Designing an antibody against the Methanofollis protein CUJ86_05540

The target is the UPF0235 protein CUJ86_05540 from Methanofollis: MTVFTDAISGSDDHAVIALDVSAGAKKERFPAGYNEWRKAIVCHVSAPAVGGKANRAIIACVADALGVRTSAVSILSGATSTQKRVEVRGISRDSVAQILKNLLS

The starting binder is an antibody Fv: VH: QVQLQESGPGLVKPSQTLSLTCSFSGFSFSSGYVAIGWIRQPSGKGLEWLAHISYNDDKNYNPSLKSRLTISKDTSKNQVSLKITSVTAADTAVYFCAHIRRMVEVLSYWGQGTLVTVSS VL: DIQMTQSTSSLSASVGDRVTITCRASQSVSKRLNWYQQKPGKAVKLLIYYANLLQSGVPSRFSGSGSGTDYTLTISSLQQEDFATYFCQQSYSDSWTFGQGTKLEIK

Predicted complex (target, then binder):
Amino acid sequence: MTVFTDAISGSDDHAVIALDVSAGAKKERFPAGYNEWRKAIVCHVSAPAVGGKANRAIIACVADALGVRTSAVSILSGATSTQKRVEVRGISRDSVAQILKNLLS
Amino acid sequence: QVQLQESGPGLVKPSQTLSLTCSFSGFSFSSGYVAIGWIRQPSGKGLEWLAHISYNDDKNYNPSLKSRLTISKDTSKNQVSLKITSVTAADTAVYFCAHIRRMVEVLSYWGQGTLVTVSS
Amino acid sequence: DIQMTQSTSSLSASVGDRVTITCRASQSVSKRLNWYQQKPGKAVKLLIYYANLLQSGVPSRFSGSGSGTDYTLTISSLQQEDFATYFCQQSYSDSWTFGQGTKLEIK
């Protein structure tokens, strides 16, 4: 039913989220929408895309939105790209999908 | 483990400035998308949001009180301060500080509160 | 400001009862609606955020529902520790507001 769940994979004990990231944004938001073309959830961070600052901000905002510790969140791929994959440990794929469904609606 | 503790003067005379401090542990402004907010509750009454300050120094104030409120933070000490100028008896309340998760805009953990009485 | 109205200020119930507390906003708050529990001498506790998401550590007998202007908190089987005052709060606007509270008392 929900197209945004194409951005979310994982298992009983972790999830992987495909992100479409805007660094240097005026207002920070996650989730900030769904990009159907890229099959990725939109994330806006104000940190610049320089020196790993945006990546640390993405980890922090994903952790905050999902209510997990920042240590549970890591960048799996796309460290230098606007298209990133983020792993969230200690939470099931289905729980992440439910939280993001509510935050996107 | 997240903990917040309010401290304040207990008693303040009318027309003076009320100063409150929130000391917190188990998180810091440098480690997340965090804000600290202030909420008050007069005796037997409801809750009133006053202000909050975010990790990036964004400040939000209750519009009805904005001219009397100043919120600030000391990131190195893990403290947030609130000042309320020109106090009256209407400012007598229990004052709470609370941790805010900014992505979902919720007061996720609260302190125990501190009573401030405005009296001559 | 968005006014939050809890039409019932006090509600009596027995252990085991199903209890519903309502909250109405003066305009749509788009599910930016939180529920809190307050007991005398205790820190206020977050129960439900974003209308229906359960805070970690909160028992599953608590649930939230609603959209637009109308929201409810439900306790499916009331326990002794659930006697408290319950507040709704909107975080949709730049000026956060609370309902007046609903005190849940032992019958």
């Amino acid at each position: 039913m929900t197209v945004f769940t194409d951005a979310i994979s994982g298992s009983d004990d972790h999830a992987v989220i495909a992100l479409d990231v805007s660094a240097g944004a005026k207002k920070e938001r996650f989730p900030a929408g769904y990009n159907e073309w890229r099959k990725a959830i939109v994330c806006h961070v104000s940190a610049p895309a320089v020196g790993g600052k945006a990546n640390r901000a993405i980890i922090a905002c994903v952790a905050d939105a999902l209510g997990v510790r920042t240590s549970a969140v890591s960048i799996l791929s796309g460290a230098t790209s606007t298209q990133k994959r983020v792993e969230v440990r200690g939470i099931s794929r289905d729980s992440v999908a439910q939280i993001l469904k509510n935050l996107l609606s | 483990q997240v903990q917040l503790q309010e401290s304040g003067p207990g008693l303040v005379k009318p027309s003076q400035t009320l100063s409150l401090t929130c000391s917190f542990s188990g998180f810091s402004f440098s480690s997340g998308y965090v804000a600290i907010g202030w909420i008050r509750q007069p005796s037997g009454k409801g809750l009133e949001w006053l202000a909050h300050i975010s990790y990036n120094d964004d400040k939000n104030y209750n519009p009805s009180l904005k001219s009397r409120l100043t919120i600030s933070k000391d990131t190195s000490k893990n403290q947030v301060s609130l000042k309320i100028t020109s106090v009256t008896a209407a400012d007598t309340a229990v004052y709470f500080c609370a941790h805010i998760r900014r992505m979902v805009e919720v007061l996720s953990y609260w302190g125990q509160g501190t009573l401030v009485t405005v009296s001559s | 400001d968005i006014q939050m109205t809890q039409s019932t200020s006090s509600l009596s119930a027995s252990v085991g009862d199903r209890v519903t507390i309502t909250c109405r906003a003066s305009q749509s708050v788009s599910k930016r609606l939180n529920w809190y529990q307050q007991k005398p001498g205790k820190a206020v506790k977050l129960l439900i955020y974003y209308a229906n998401l359960l805070q970690s550590g909160v028992p599953s007998r608590f649930s939230g529902s609603g959209s637009g202007t109308d929201y409810t908190l439900t306790i499916s089987s009331l326990q002794q520790e659930d006697f408290a005052t319950y507040f709704c709060q909107q975080s949709y606007s730049d000026s956060w507001t609370f309902g007046q509270g609903t005190k849940l008392e032992i019958k």

The site combines target helix residues, including Arg56, Ala57, Ala60, Cys61, Asp64, Ala65, Asn102 and Leu103, with loop residues such as Glu28, Arg29, Phe30 and Ser105. Binder residues are marked heavy or light, and numbering runs sequentially along each chain. All structures and binding effects here are computed, not measured.

Round 1. Heavy Arg101 rests against target Asp64 and hydrogen-bonds to the backbone of Asp64 and Ala65, while light Asn52 hydrogen-bonds to target Asn102. Would heavy R101T + light N52Y give a better binder? Result: No, a far worse one is predicted. The variant has no reliable placement on the target. Threonine may be too short to reach that backbone, though either change could be responsible.

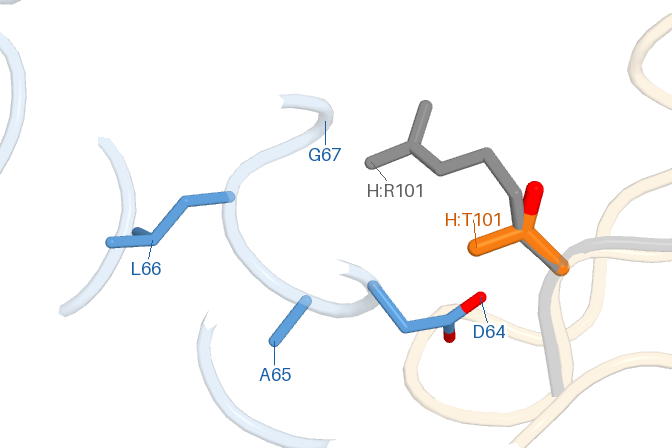
Heavy R101T, overlaid on the earlier pose near target Asp64 and Ala65, with the old side chain gray, the new one orange and the target blue. These views use one predicted model apiece and draw its polar contacts as dashes; the text counts only contacts that most of the models share.

Round 2. Is binding preserved when those same hydrogen-bonding residues become serines, in heavy R101S + light N52S? Result: No, predicted binding falls sharply. Again no convincing complex forms, so bulk at light position 52 is unlikely to be the whole explanation.

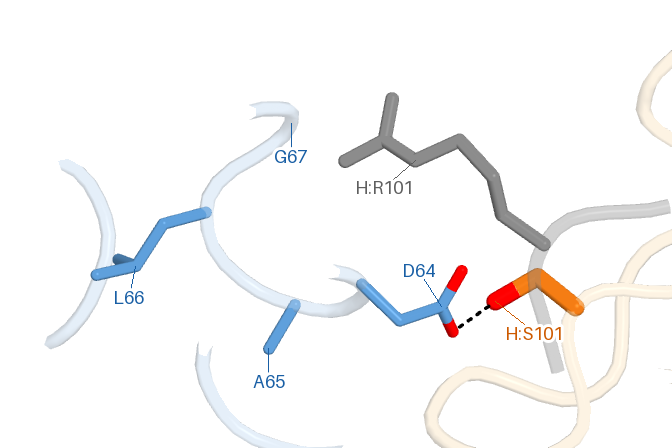
Heavy R101S beside target Asp64 through Gly67.

Round 3. Neither heavy Glu105 nor light Val29 steadily touches the target. After heavy E105Q + light V29I, does the antibody bind more or less avidly? Result: More avidly, the prediction suggests, and both changes enter the running best. Neither new residue makes steady contact, so the interface does not explain the gain or reveal which change matters.

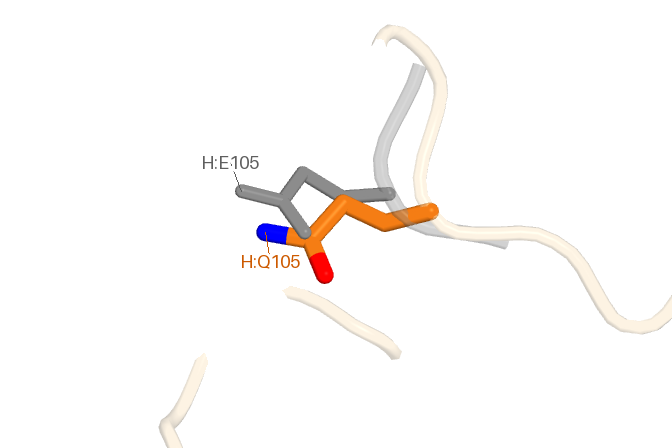
Heavy E105Q, with no target residue near enough to draw.

Round 4. Heavy Arg101 holds the target backbone at Asp64 and Ala65, and light Tyr50 lies against target Leu103. Would heavy R101D + light Y50H improve on the running best? Result: No, it is expected to bind far worse. Its placement is uncertain. Aspartate cannot donate arginine's hydrogen bonds and may repel target Asp64, though the histidine could also contribute.

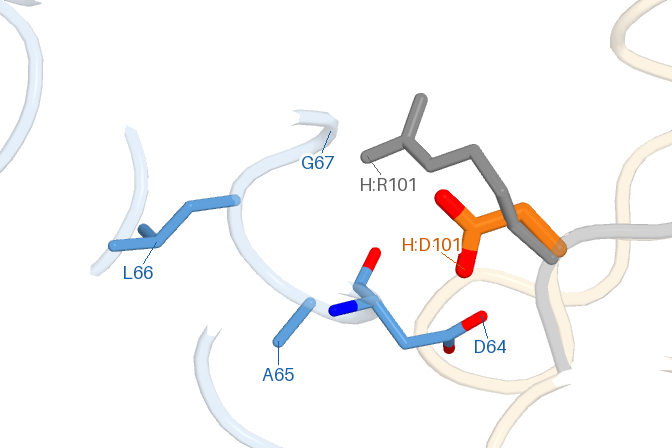
Heavy R101D, overlaid on the earlier pose beside target Asp64 through Gly67.

Round 5. Light Tyr49, in the framework, only grazes target Ile99. Is binding preserved in light Y49G? Result: No, predicted binding is reduced. Glycine makes no steady contact, although heavy Val104 gains one with target Ala65. The lost ring may have supported the neighboring loops.

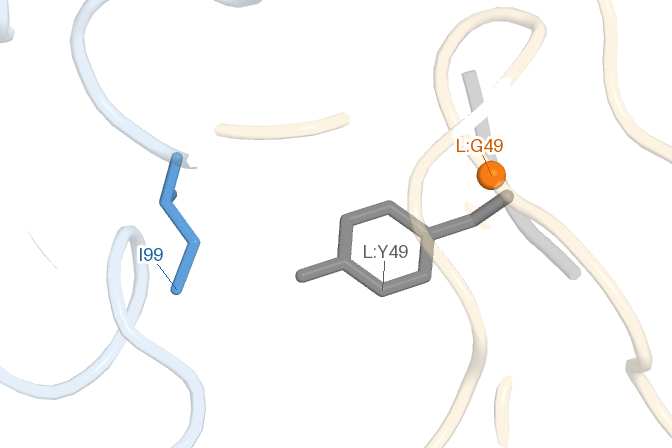
Light Y49G near target Ile99.

Round 6. Heavy Val104, in CDR-H3, leans on target Leu103. After heavy V104T, is binding tighter or weaker? Result: Weaker, as modelled. Threonine touches target Ala65 and Leu103, and light Arg32 and Tyr50 gain hydrogen bonds to the target. However, heavy Arg101 loses its bond to target Ala65, and light Leu53 leaves target Asn102. A hydroxyl probably suits this nonpolar spot less well than a methyl.

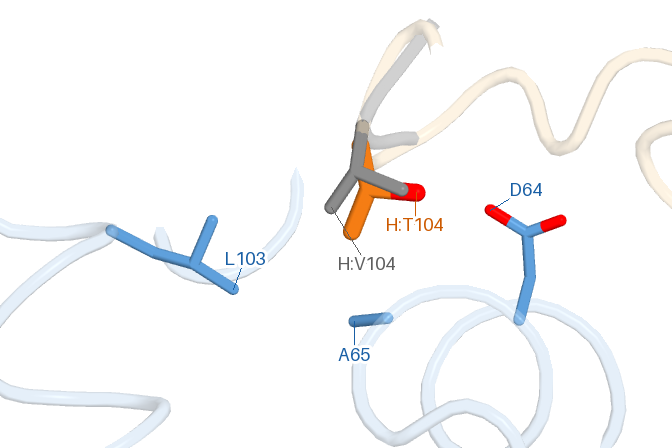
Heavy V104T with target Asp64, Ala65 and Leu103.

Round 7. Heavy Met103, in CDR-H3, nestles among target Arg29, Cys61, Asp64 and Ala65, and its backbone hydrogen-bonds to Asp64. Would heavy M103K give a better binder? Result: No, a far worse one is predicted. No dependable binding arrangement emerges, plausibly because burying lysine's charge is costly.

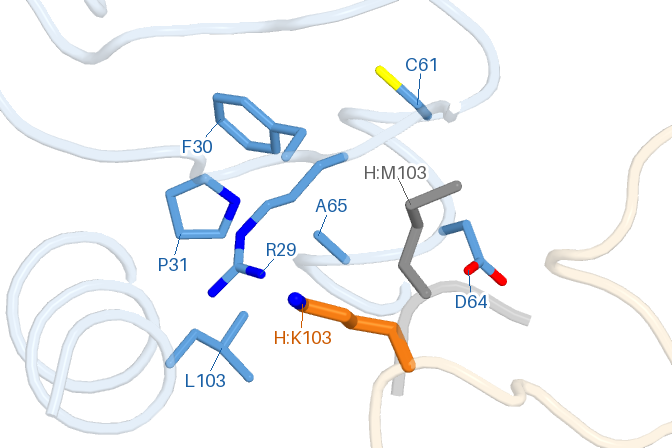
Heavy M103K among target Arg29, Phe30, Cys61 and Asp64.

Round 8. Is binding preserved when tryptophan replaces that same nestled methionine, in heavy M103W? Result: No, computed binding drops steeply. The antibody cannot be placed with confidence. Tryptophan is hydrophobic, but its rigid rings probably do not fit where a flexible chain does.

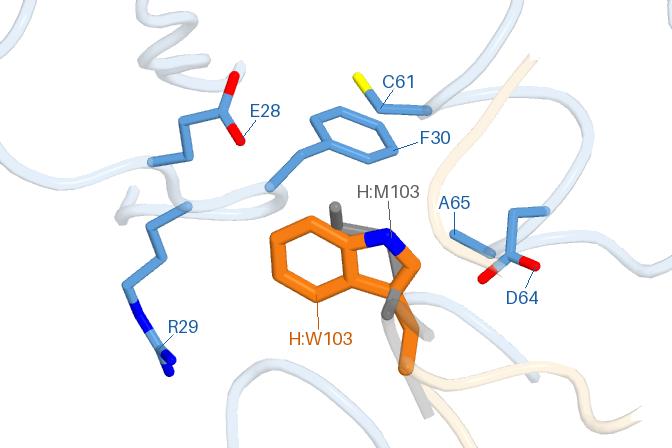
Heavy M103W among target Glu28, Phe30, Cys61 and Asp64.

Round 9. Heavy Leu107, in CDR-H3, has no lasting target contact. After heavy L107F, does the antibody bind more or less avidly? Result: Far more avidly, by prediction, and the change joins the running best. Phenylalanine makes no steady contact either, but heavy Arg102 gains a salt bridge with target Glu28, and light Lys31 a hydrogen bond to target Ser105. The ring may act indirectly by settling the loop or the pairing of the chains.

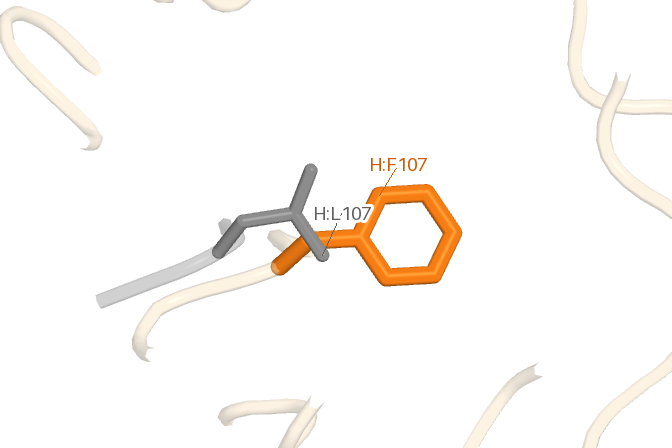
Heavy L107F, with no target residue near enough to draw.

Round 10. Heavy Tyr55, in CDR-H2, hydrogen-bonds to target Glu28. Would heavy Y55K make a better binder? Result: No, it is expected to be much worse. No trustworthy complex appears. Although lysine complements glutamate's charge, the shape and reach of tyrosine seem to matter more.

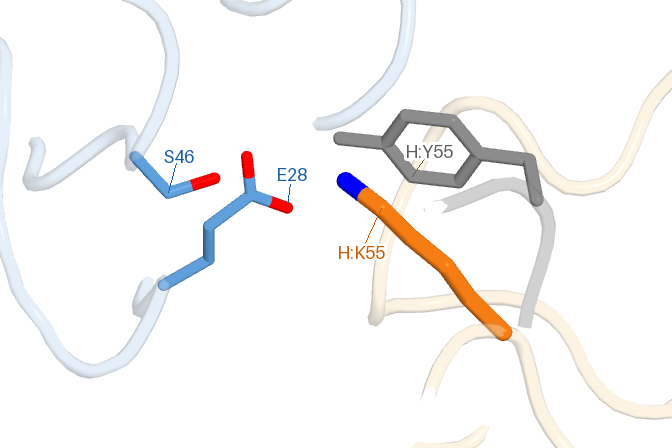
Heavy Y55K near target Glu28 and Ser46.

Round 11. Heavy Met103 now touches target Glu28 and Phe30 as well as its round 7 partners. Is binding preserved with heavy M103K in this setting? Result: No, predicted binding is greatly reduced. Placement is again uncertain, suggesting that the pocket still disfavors a charge.

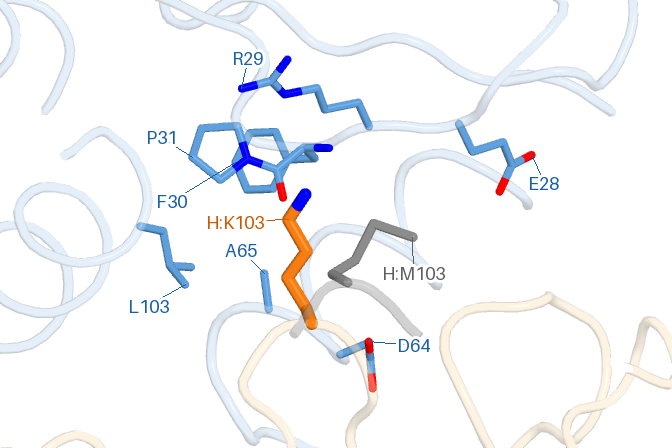
Heavy M103K among target Glu28, Arg29, Phe30 and Asp64.

Round 12. Heavy Arg101 still bonds to the target backbone at Asp64 and Ala65, and light Leu53, in CDR-L2, touches target Asn102. After heavy R101P + light L53D, is binding tighter or weaker? Result: Far weaker, as computed. There is no reliable structure to inspect. Proline lacks arginine's hydrogen-bond donors and may distort CDR-H3, while aspartate may spoil the leucine's contact.

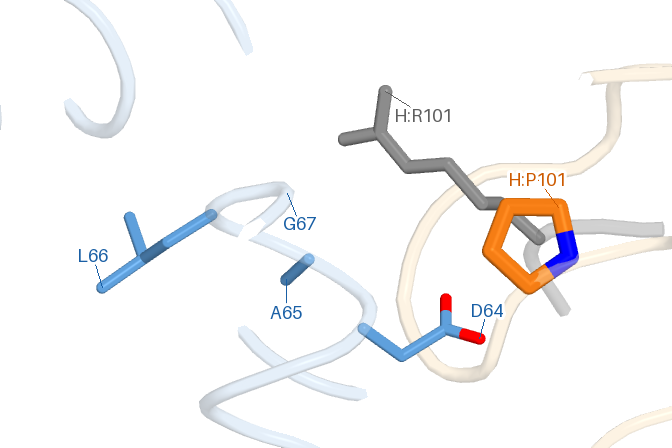
Heavy R101P, overlaid on the earlier pose beside target Asp64 through Gly67.

Round 13. Heavy Ile100, early in CDR-H3, only brushes target Asp64. Would heavy I100T give a better binder? Result: No, a much worse one is predicted. Threonine has no steady contact. Heavy Arg101 reaches target Gly67 and light Asn52 bonds to target Asn102, but heavy Met103 loses target Cys61 and light Lys31 loses target Ser105. Isoleucine may brace the loop from within.

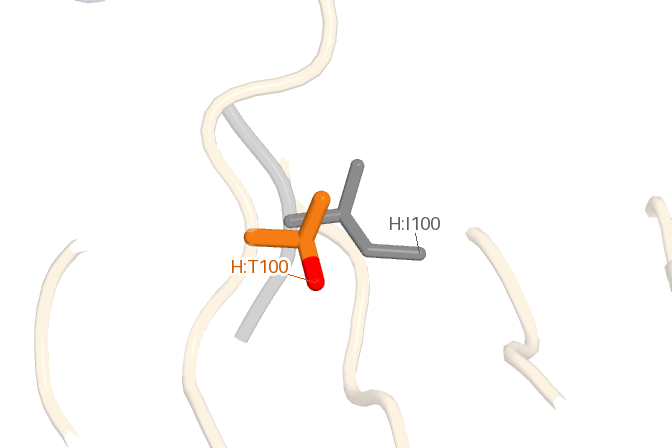
Heavy I100T, with no target residue near enough to draw.

Round 14. Heavy Met103 fills its pocket around target Phe30 and Cys61, and light Tyr50, in CDR-L2, covers target Asn102 and Leu103. Is binding preserved in heavy M103V + light Y50S? Result: No, modelled binding falls sharply. Valine keeps the backbone hydrogen bond and touches target Asp64, Ala65 and Leu103, but misses Glu28, Arg29, Phe30 and Cys61. Serine only skims target Asn102, and other contacts shift. Both side chains are probably too small, though their effects cannot be separated.

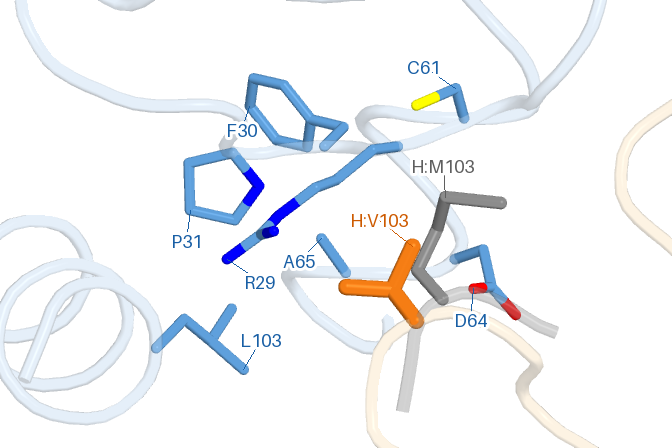
Heavy M103V among target Phe30, Cys61, Asp64 and Leu103.

Round 15. Heavy Tyr33, in CDR-H1, lies across target Arg56, Ala57 and Ala60, while light Leu53 meets target Asn102. After heavy Y33L + light L53N, does the antibody bind more or less avidly? Result: Far less avidly, the prediction suggests. The complex is poorly defined. Leucine may cover the helix less well than a flat ring, but the light change could also be responsible.

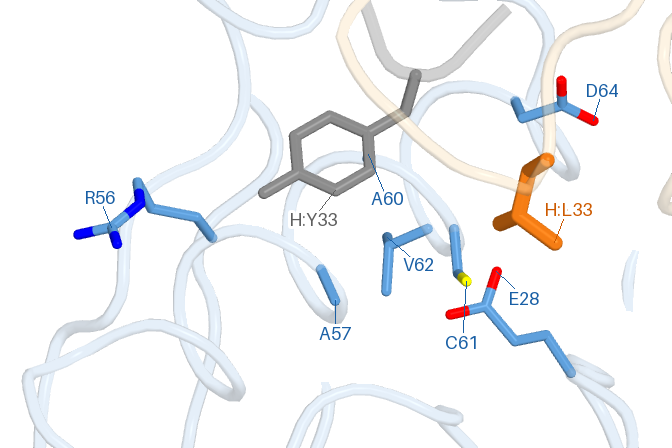
Heavy Y33L, overlaid on the earlier pose near target Arg56, Ala57 and Ala60.

Round 16. Heavy Val104 touches target Leu103, while light Tyr92, in CDR-L3, has no steady contact. Would heavy V104I + light Y92F improve the binder? Result: No, it is predicted to be far worse. Isoleucine still meets target Leu103 and phenylalanine gains no contact. Heavy Arg102 and Met103 both lose target Glu28, and heavy Arg101 no longer rests against target Asp64. Either change might have nudged CDR-H3 out of position.

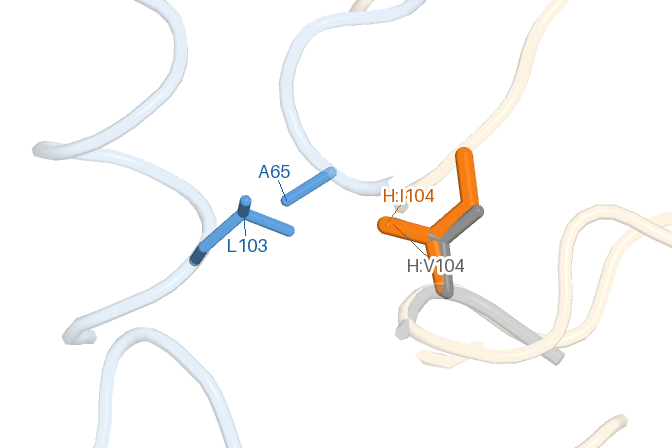
Heavy V104I beside target Ala65 and Leu103.

Round 17. Heavy Arg101 bonds to the target backbone at Asp64 and Ala65, and light Leu53 sits against target Asn102. Is binding preserved in heavy R101E + light L53K? Result: No, expected binding is much reduced. No clear placement emerges. Lost hydrogen bonds and repulsion from target Asp64 are plausible causes, with the lysine's share unknown.

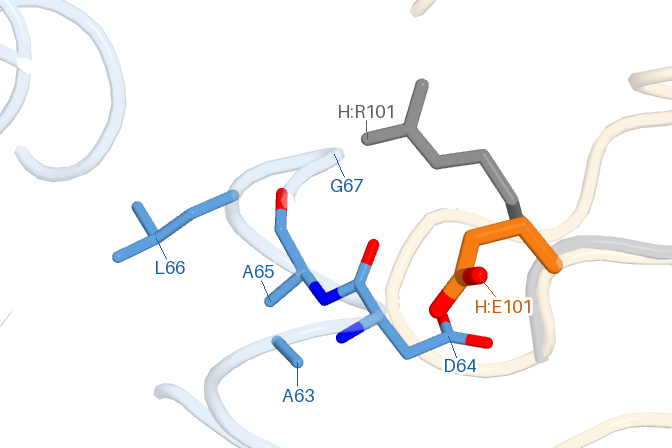
Heavy R101E, overlaid on the earlier pose beside target Ala63 through Gly67.

The best design overall carries heavy E105Q + heavy L107F + light V29I, has a confidently modelled interface and is predicted to bind far better than the start: VH: QVQLQESGPGLVKPSQTLSLTCSFSGFSFSSGYVAIGWIRQPSGKGLEWLAHISYNDDKNYNPSLKSRLTISKDTSKNQVSLKITSVTAADTAVYFCAHIRRMVQVFSYWGQGTLVTVSS VL: DIQMTQSTSSLSASVGDRVTITCRASQSISKRLNWYQQKPGKAVKLLIYYANLLQSGVPSRFSGSGSGTDYTLTISSLQQEDFATYFCQQSYSDSWTFGQGTKLEIK

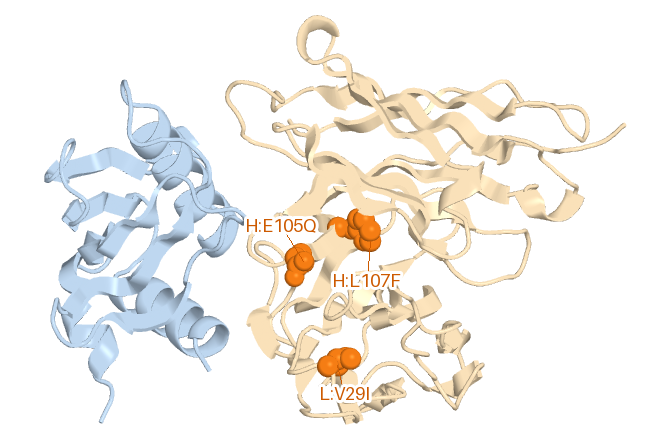
The final complex, with the target pale blue, the binder pale orange and the changed side chains as orange spheres.

For this target, the predictions favor an interface centered on CDR-H3. Heavy position 103 wants a long, flexible, uncharged side chain like methionine, and heavy position 104 a small nonpolar one like valine. Heavy Arg101 bonds to the target backbone at Asp64 and Ala65 and appears worth keeping, although it is never changed alone. Heavy Arg102 and Tyr55 supply a salt bridge and a hydrogen bond to target Glu28. Around this core, heavy Tyr33 and light Tyr50 and Leu53 offer aromatic or nonpolar surfaces, though they too are tested only in paired changes.

The predicted gains come from residues without steady target contact, most clearly phenylalanine at heavy position 107. The predictions argue against charge or rigid bulk at heavy position 103, a hydroxyl at heavy position 104, lysine at heavy position 55, and trimming likely supports such as heavy Ile100 and light Tyr49.